The surface this antibody Fv covers on nitrogen regulatory protein P-II from Mycobacterium tuberculosis combines a hydrophobic patch, neighboring strands, a tyrosine-bearing stretch and a loop lysine.

Target sequence: MKLITAIVKPFTLDDVKTSLEDAGVLGMTVSEIQGYGRQKGHTEVYRGAEYSVDFVPKVRIEVVVDDSIVDKVVDSIVRAARTGKIGDGKVWVSPVDTIVRVRTGERGHDAL

Starting Fv: VH: QITLKESGPTLVKPTQTLTLTCTFSGFSSGDSLFEASWIRQPPGKALEWLASIDWNDNKFYNPSLKSRLTVTKDTSKNQVVLTMTNMDPVDTATYYCARAYMFMVVYWGQGTLVTVSS VL: DIQMTQSPSSLSTSVGDRVTITCRASQDIDDYLAWYQQKPGKAPKLLIYDADVLKSGVASRFSGSGSGTDFTFTISSLQPEDVATYFCQQYYSLPITFGQGTKLEIK

Predicted structure:
């Protein structure tokens, strides 16, 4: 089991959701965040202060998937979220030792 | 399905204050960290940016109209409110609310025609 | 203020033709430019952002190019459903400004 975490631009979320559904992803969580990174710079002039534009809205997407589809799911997210411009975000993969479905107590693959 | 809906009066008399409300719906998550803009289009003329409010409640106004405009938001209601004072017949336009990202407009409302006449 | 000069102001052409519309900025705006389509009685729709990035779900016959001050919007093969007004927006600096629009019609 792996946790796939993606940070993407908010307006790409619907495209990423569609791409994940097409890749067989059964569920995902989404959270609002603010990101700081290479997006800083040019836009600070029209905002009136440089540091007021340092953190911008992003969306964090988290899915737990079986090891066999990790690369497929990562590729699906990247293709859907890529614009080729700065601020496109990142995707990373973490191991998941234990997963349990809260409603049923099912564990591991059966919790998916 | 992302939806933006403008509401408010469609007829206003000269000197009156216009108040428009934009209600946002259909966003998956992220309703509390959003940027909204108000933009108008007079009949037969170019679009004109009026005001924006960002995810930190910073407010930005077109300098030509700044003294007449106020923008606020209520994230608990997913609403943004524009107030424009001292309306004049030249302010007759279709008023749009919009959701933006770093001032790039991504989603537009349907627009509401506001006519200013006696 | 950055002025956006769009040309032509109107255009009438045939289905299948290549359509080209230009926006010129009064100063360098890098690639902070978007193109919108507005059909009569409808909300505007984002087609292209950051000068050349096609919004997801938009037909591949639409494209954009340019940077700095000169920008081009192209429809590679005009379709009947493309009858609309097209306009550009700069988001390089405040106030945000728009081109005056190009009304596209079919002969």
């Amino acid at each position: 089991m792996k946790l796939i975490t993606a940070i993407v631009k908010p307006f790409t979320l619907d495209d990423v959701k569609t791409s994940l559904e097409d890749a067989g992803v059964l569920g995902m969580t989404v959270s609002e965040i603010q990101g700081y990174g290479r997006q800083k710079g040019h836009t600070e002039v029209y905002r009136g202060a440089e540091y007021s534009v340092d953190f911008v809205p992003k969306v964090r997407i988290e899915v737990v998937v079986d090891d066999s589809i990790v690369d497929k799911v990562v590729d699906s997210i990247v293709r859907a979220a890529r614009t080729g411009k700065i601020g496109d975000g990142k995707v990373w993969v973490s191991p998941v030792d234990t997963i349990v479905r809260v409603r049923t107590g099912e564990r591991g693959h059966d919790a998916l | 399905q992302i939806t933006l809906k403008e509401s408010g009066p469609t007829l206003v008399k000269p000197t009156q204050t216009l108040t428009l409300t934009c209600t946002f719906s259909g966003f998956s998550s992220g309703d509390s960290l959003f940027e909204a803009s108000w933009i108008r289009q007079p009949p037969g003329k170019a679009l004109e940016w009026l005001a924006s409010i960002d995810w930190n409640d910073n407010k930005f106004y077109n300098p030509s109209l700044k003294s007449r405009l106020t923008v606020t938001k209520d994230t608990s209601k997913n609403q943004v409110v524009l107030t424009m004072t001292n309306m004049d017949p030249v302010d007759t336009a279709t008023y749009y609310c919009a959701r933006a990202y770093m001032f790039m407009v991504v989603y537009w409302g349907q627009g509401t025609l506001v006519t200013v006449s006696s | 203020d950055i002025q956006m000069t769009q040309s032509p102001s109107s255009l009438s052409t045939s289905v299948g033709d290549r359509v080209t519309i230009t926006c010129r900025a009064s100063q360098d705006i890098d690639d902070y430019l978007a193109w919108y389509q507005q059909k009569p009685g409808k909300a505007p729709k984002l087609l292209i952002y950051d000068a050349d990035v096609l919004k997801s779900g938009v037909a591949s016959r639409f494209s954009g190019s340019g940077s700095g001050t000169d920008f081009t919007f192209t429809i590679s093969s005009l379709q009947p459903e493309d009858v609309a007004t097209y306009f550009c927006q700069q988001y390089y600096s405040l106030p945000i400004t728009f081109g005056q629009g190009t009304k596209l019609e079919i002969k």

Binder residues carry H: or L: for the heavy or light chain, target residues have no prefix, and numbering is sequential along each chain. All structures and binding effects here are computed, and none has been checked by experiment.

## Trial 1

H:S28→F + H:M102→F replaces a CDR-H1 serine that grazes L13 and a CDR-H3 methionine that touches V53 and V56 and bonds to Y46 through its backbone. Predicted binding is unchanged, so the start remains the parent sequence. Both rings find wider contacts, but the pose shifts and backbone hydrogen bonds to E32 rearrange, perhaps offsetting the gain.

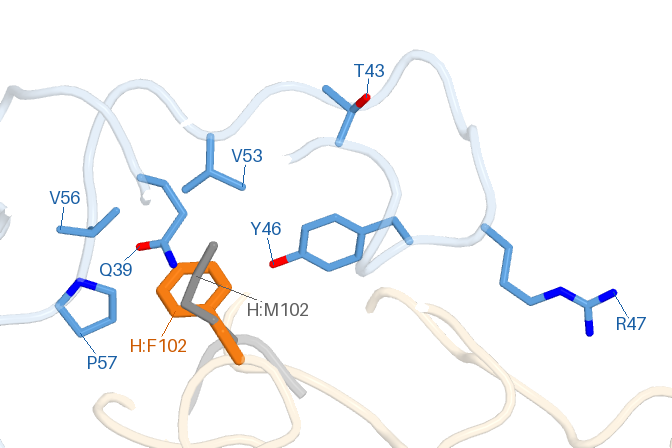
H:M102→F near Y46, V53 and V56, with the old side chain gray, the new one orange and target residues blue. Only one of the repeated predictions is pictured each time, with dashes for its possible hydrogen bonds; the text follows the consensus of the predictions, so the two can differ.

## Trial 2

H:S28→F + H:L33→F + L:Y32→E changes residues lying near L13, along E32 to Q34 and against H42, respectively. Predicted affinity holds level, and the set is dropped. L:E32 forms a salt bridge with K40, but the shifted pose loses CDR-H1 hydrogen bonds to E32, plausibly an even trade.

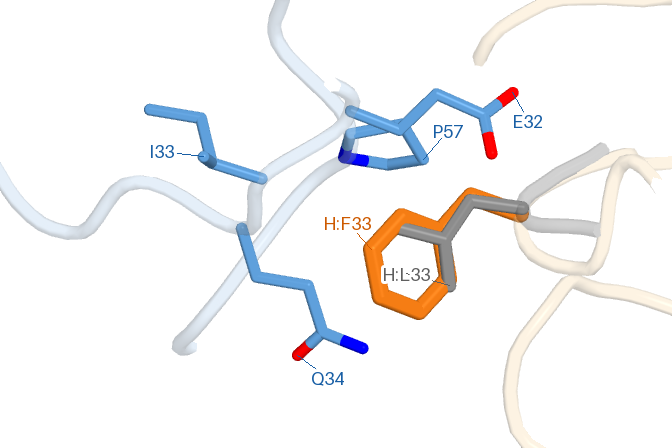
H:L33→F beside E32, I33, Q34 and P57.

## Trial 3

H:M102→F + L:Y32→K alters the methionine on V53 and V56 and the tyrosine on H42. The pair is predicted to weaken binding and is discarded. No reliable pose emerges, so contacts cannot explain why.

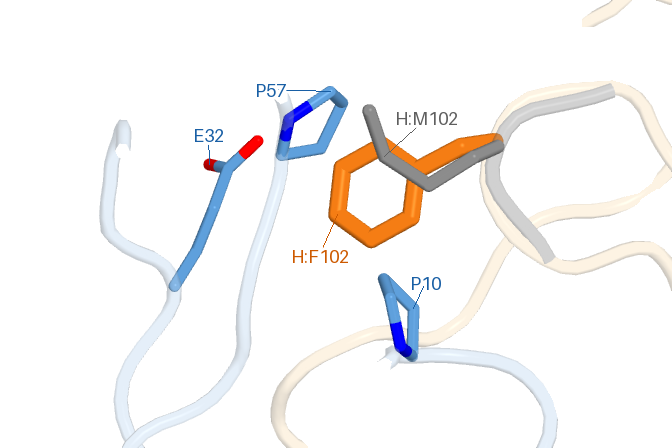
H:M102→F with P10, E32 and P57, the old binder overlaid on the new pose.

## Trial 4

H:S28→F + H:V106→I changes the serine near L13 and a CDR-H3 valine resting on F11. Predicted binding is improved, and both mutations enter the parent sequence. H:I106 stays on F11, while H:F28 finds no stable partner. The larger isoleucine may fit the ring better, though neither mutation is tested alone.

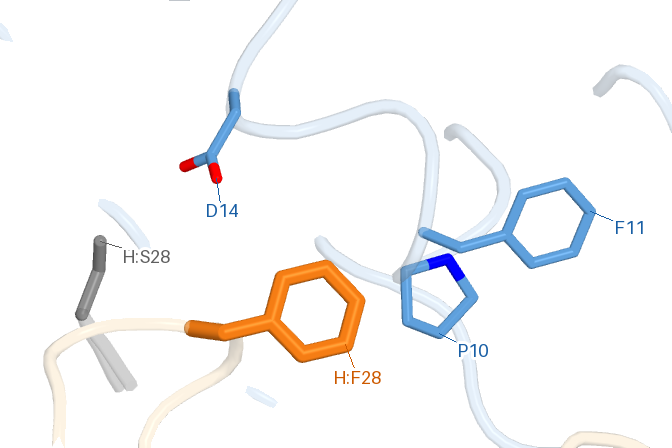
H:S28→F with P10, F11 and D14, the old binder overlaid on the new pose.

## Trial 5

H:F34→Y + L:Y32→R + L:L94→Y replaces two aromatics currently without steady contacts and a CDR-L3 leucine on Y46. The combination is expected to enhance affinity, and all three are carried forward.

In a shifted pose, H:Y34 lies against P10 and F11 and hydrogen-bonds to their backbone, L:Y94 covers V45, G48 and A49, and L:R32 stays unengaged. Hydrogen bonds also appear from H:D54 to Y46 and from the H:K59 backbone to Y51. Either tyrosine could help, but their shares cannot be separated here.

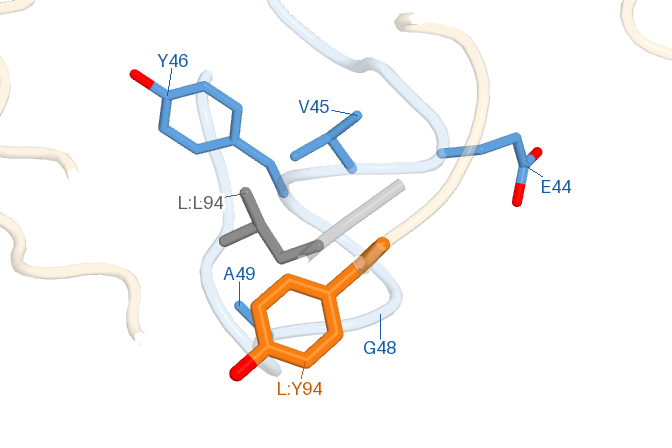
L:L94→Y among V45, Y46, G48 and A49.

## Trial 6

H:M102→Y puts a phenol where methionine now touches only V56. Predicted binding is reduced, so methionine stays. The tyrosine reaches T43 and Y46 as well, but partly burying its hydroxyl may cost more than the packing returns.

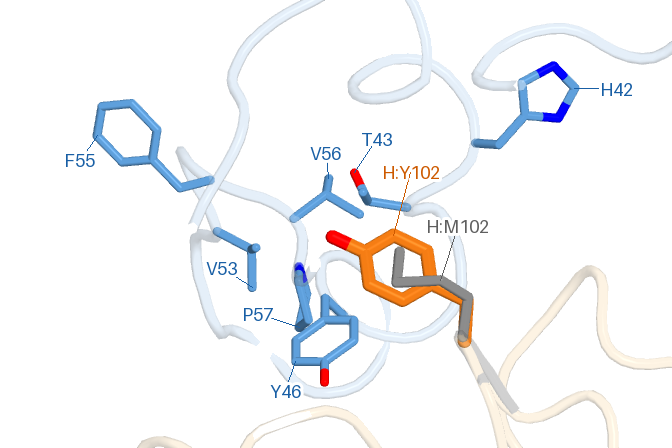
H:M102→Y near T43, Y46 and V56.

## Trial 7

H:F28→V shrinks a ring that now lies across L13, V30, S31 and E32. Predicted binding is unchanged, and phenylalanine is retained. Valine makes no lasting contact, while the H:G30 backbone bonds to E32, suggesting that the ring's packing is dispensable or easily compensated.

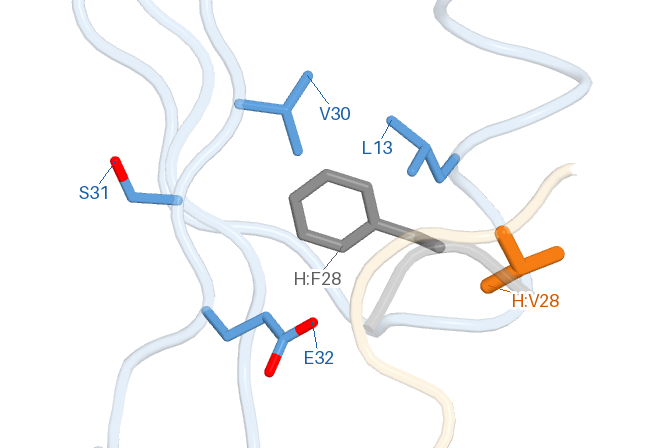
H:F28→V beside L13, V30, S31 and E32.

## Trial 8

H:F60→A + H:Y107→W + L:Y49→L changes three aromatics: the first on Y46, A49 and Y51, the second skimming F11, the third on F11 and T83. Expected affinity is about the same, and the parent sequence stands. H:A60 hardly reaches Y51 and L:L49 keeps only F11, but H:W107 settles onto F11, possibly making up the difference.

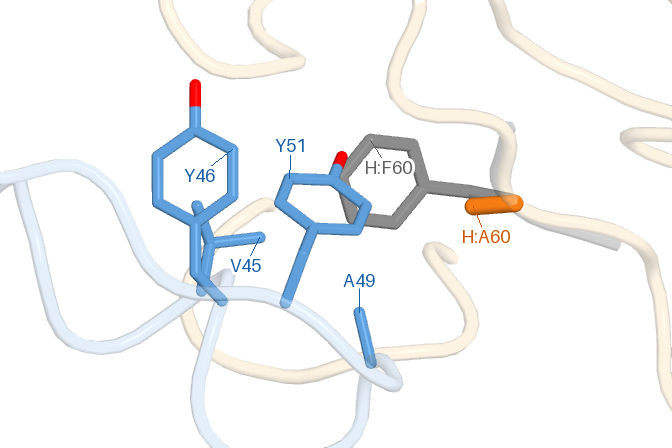
H:F60→A with V45, Y46, A49 and Y51.

## Trial 9

H:S32→F + H:F103→W + L:Y91→I replaces a serine bonded to E32, a ring on V45 and Y46, and a tyrosine brushing V45. This is predicted to weaken binding and is not kept. H:F32 trades the hydrogen bond for packing, H:W103 moves to H42 and Y51, and L:I91 sits free. The pose shifts and the H:D54 bond to Y46 goes, perhaps because the bulkier rings do not fit the earlier arrangement.

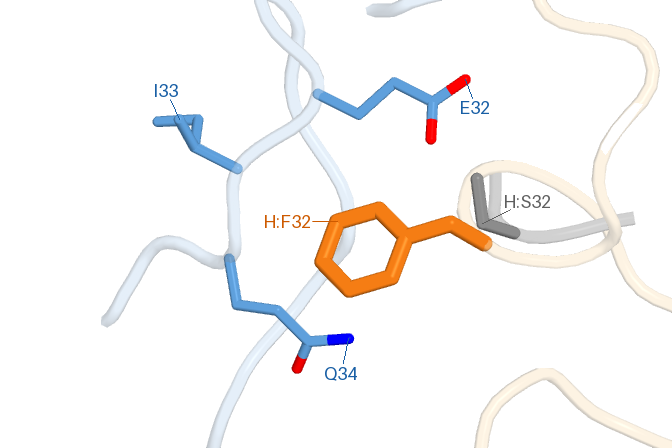
H:S32→F alongside E32, I33 and Q34.

## Trial 10

H:S32→T + H:D57→N + L:Y94→L changes that same serine, an unengaged CDR-H2 aspartate and the tyrosine over V45, G48 and A49. Predicted binding is unchanged, as is the parent sequence. H:N57 remains free and L:L94 touches only V45. Threonine preserves the E32 bond and adds a backbone bond to Q34, which may balance the lost packing.

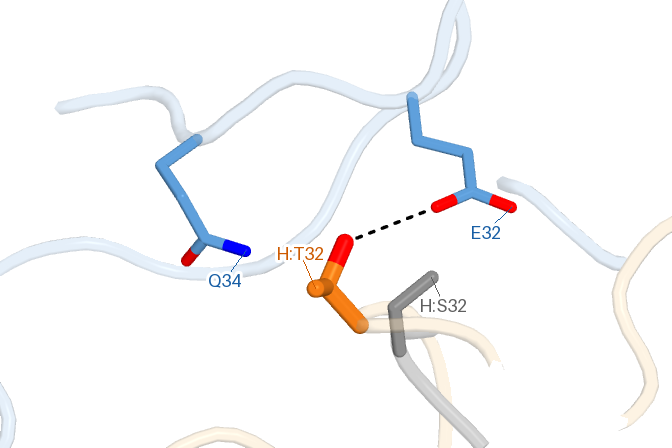
H:S32→T with E32 and Q34.

## Trial 11

H:L33→M + H:Y101→P replaces a leucine against P10, E32, P57 and V59, and a CDR-H3 tyrosine that contacts P10, F11 and P57 and bonds to the P57 backbone. Predicted binding is sharply reduced, and both are rejected. There is no trustworthy pose to inspect. Proline removes the ring and hydroxyl and constrains the loop, making it the likelier cause, though methionine may contribute.

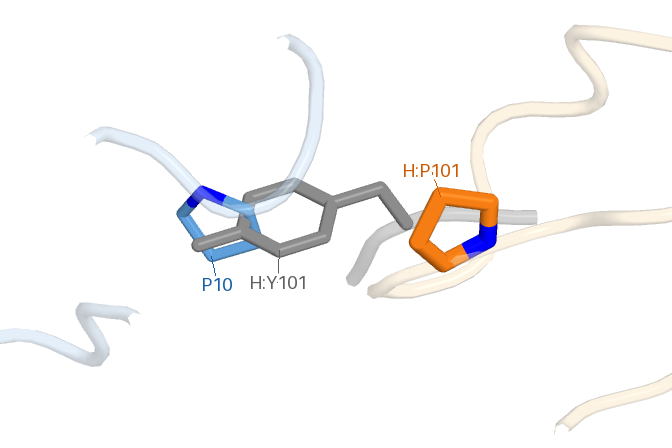
H:Y101→P near P10, the old binder overlaid on the new pose.

## Trial 12

L:D31→Y replaces a CDR-L1 aspartate salt-bridged to K85. The mutation is expected to reduce affinity and is dropped. Tyrosine still lies against K85, but a neutral ring probably cannot substitute for the charge pair.

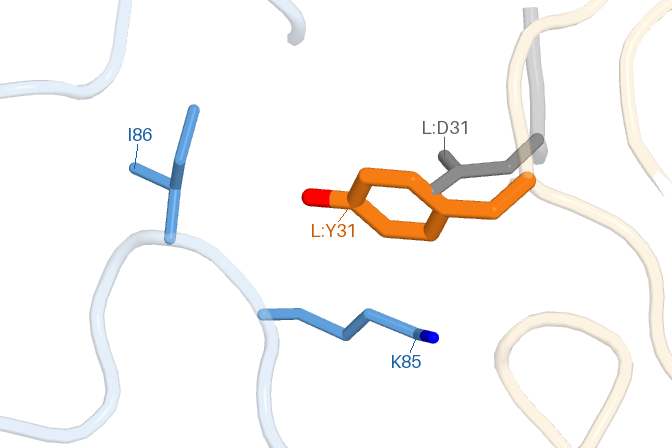
L:D31→Y beside K85 and I86.

## Trial 13

H:Y34→R exchanges the tyrosine that rests on P10 and F11 and bonds to their backbone. Predicted binding is unchanged, and tyrosine stays. Arginine holds no steady contact, while H:F28 moves toward D14 and K17. The tyrosine's hydrogen bonds therefore seem less essential than they look.

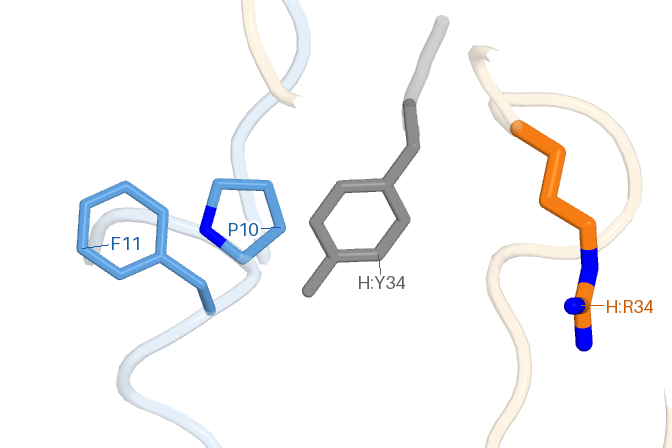
H:Y34→R with P10 and F11.

## Trial 14

H:M102→F changes only the methionine on V56. It is predicted to strengthen binding and joins the parent sequence. The ring nestles among H42, Y46, V53, V56 and P57, and Y46 gains contacts with H:E35 and H:W55.

Compared with tyrosine in trial 6, this suggests a pocket that prefers a ring without a hydroxyl. The same mutation brought no predicted gain in trials 1 and 3, where both its companions and the parent sequence differed, so context probably matters.

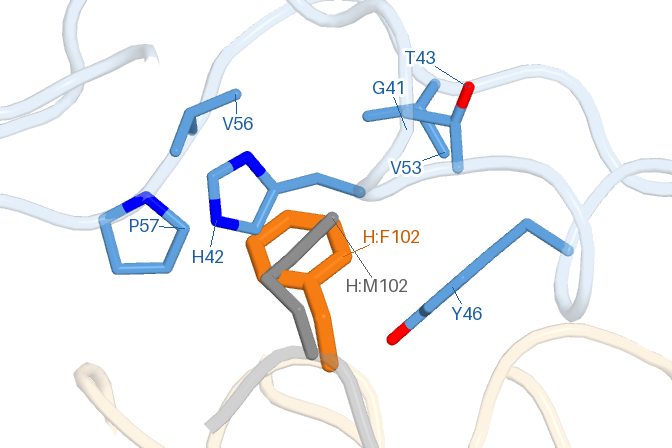
H:M102→F among H42, Y46, V53, V56 and P57.

## Trial 15

L:D31→Y + L:Y92→L + L:Y94→Q alters the K85 salt bridge partner, a tyrosine on E44 with a backbone bond to V45, and the ring over V45, G48 and A49. Predicted binding is reduced, and none is adopted. L:L92 preserves its position's contacts, L:Y31 merely leans on K85, and L:Q94 swaps packing for a bond to the V45 backbone. The lost charge and packing are the likely costs.

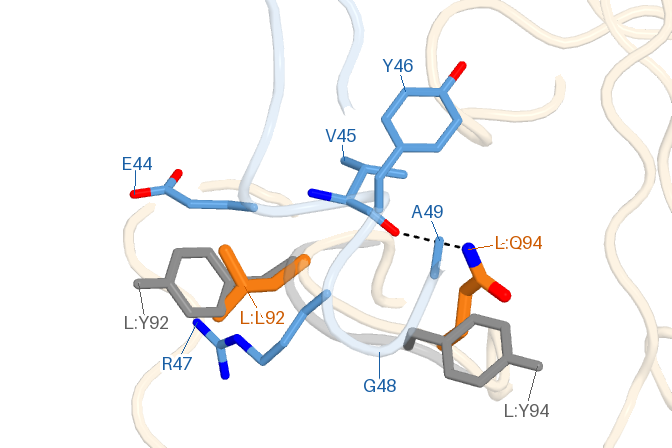
L:Y92→L + L:Y94→Q along E44 to A49.

## Trial 16

L:Y94→P removes the aromatic ring covering V45, G48 and A49. This is expected to reduce affinity, so tyrosine remains. Proline touches R47 instead, and H:E35 and H:D54 abandon Y46 for salt bridges with R47. Those new charge pairs apparently do not repay the lost packing and hydrogen bonds.

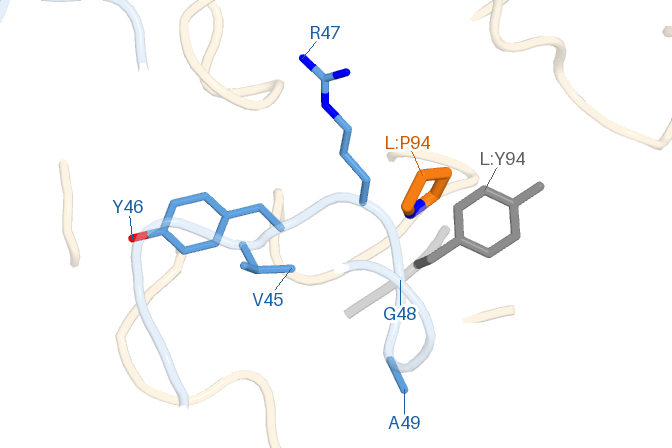
L:Y94→P along V45 to A49.

## Trial 17

H:S32→T + L:R32→K + L:Y94→L changes the serine bonded to E32, an arginine grazing G41 and H42, and the tyrosine on V45, G48 and A49. The set is predicted to weaken binding and is left behind. Threonine keeps its bond, lysine is unengaged, and leucine contacts Y46 and the V45 backbone. H:E35 and H:D54 again release Y46, a plausible source of the loss.

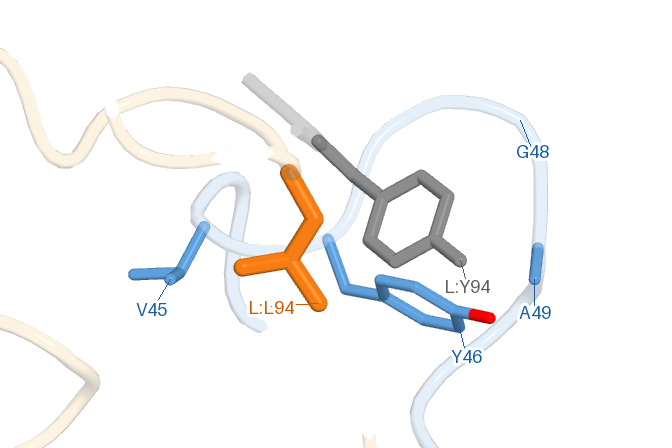
L:Y94→L with V45, Y46, G48 and A49.

## Trial 18

H:D54→N + L:Y94→L replaces the CDR-H2 aspartate bonded to Y46 and the tyrosine spanning V45, G48 and A49. Predicted binding is reduced, and the parent sequence stands. Leucine reaches only A49, while H:N54 and H:E35 turn to Y51. A loosened hold on Y46 may again be responsible, though neither mutation can be singled out.

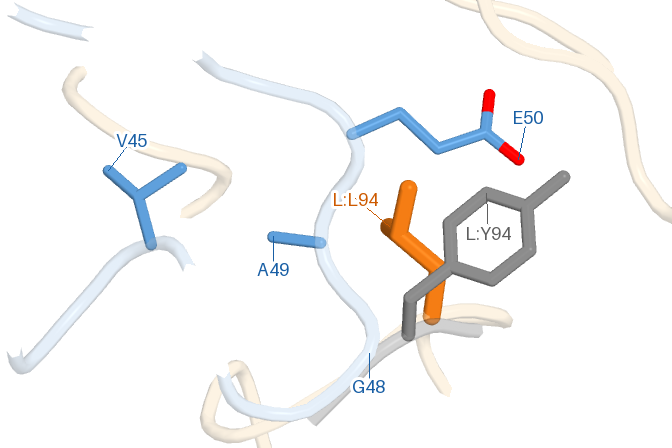
L:Y94→L with V45, G48, A49 and E50.

## Trial 19

L:D31→E lengthens the acid paired with K85. Predicted binding is unchanged, and aspartate is kept. Glutamate maintains both the packing and the salt bridge, which, together with trial 12, suggests that charge matters more than length.

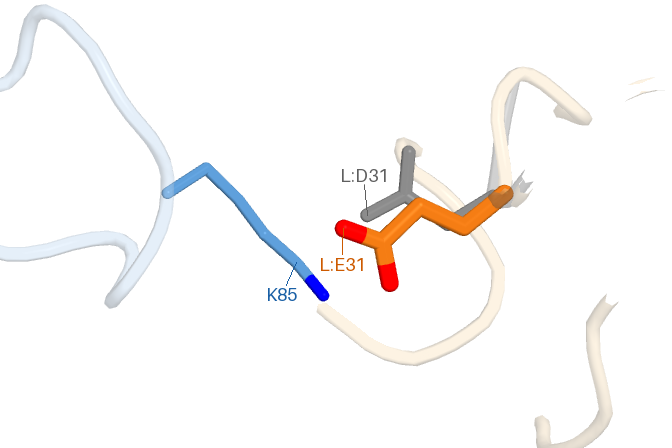
L:D31→E beside K85.

## What the predictions favor

The best design comes from trial 14, and its predicted binding is greatly improved over the start, with a confidently modeled interface. It carries H:S28→F + H:F34→Y + H:M102→F + H:V106→I + L:Y32→R + L:L94→Y.

Final Fv: VH: QITLKESGPTLVKPTQTLTLTCTFSGFFSGDSLYEASWIRQPPGKALEWLASIDWNDNKFYNPSLKSRLTVTKDTSKNQVVLTMTNMDPVDTATYYCARAYFFMVIYWGQGTLVTVSS VL: DIQMTQSPSSLSTSVGDRVTITCRASQDIDDRLAWYQQKPGKAPKLLIYDADVLKSGVASRFSGSGSGTDFTFTISSLQPEDVATYFCQQYYSYPITFGQGTKLEIK

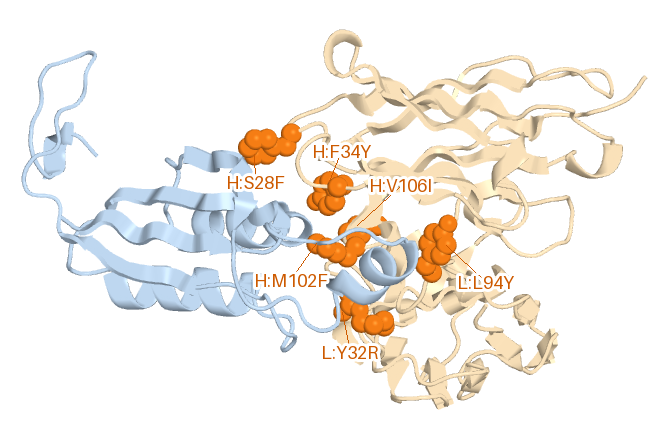
The final complex, with the target pale blue, the binder pale orange and side chains that differ from the start as orange spheres.

The predictions favor hydrophobic cover over P10, F11 and P57, supplied by H:L33, H:Y101, H:M104 and H:I106, with phenylalanine at H:102 filling the space between Y46 and V56. They also favor surrounding Y46 with aromatic rings and hydrogen bonds from H:E35 and H:D54, while L:Y94 covers V45, G48 and A49. K85 suits acidic partners, namely L:D52 and either aspartate or glutamate at L:31, and E32 suits a small hydroxyl side chain at H:32. H:28 and H:34 appear more forgiving.

The models argue against tyrosine at H:102 or L:31, proline at L:94 and probably H:101, and combinations that pull the heavy-chain acids off Y46.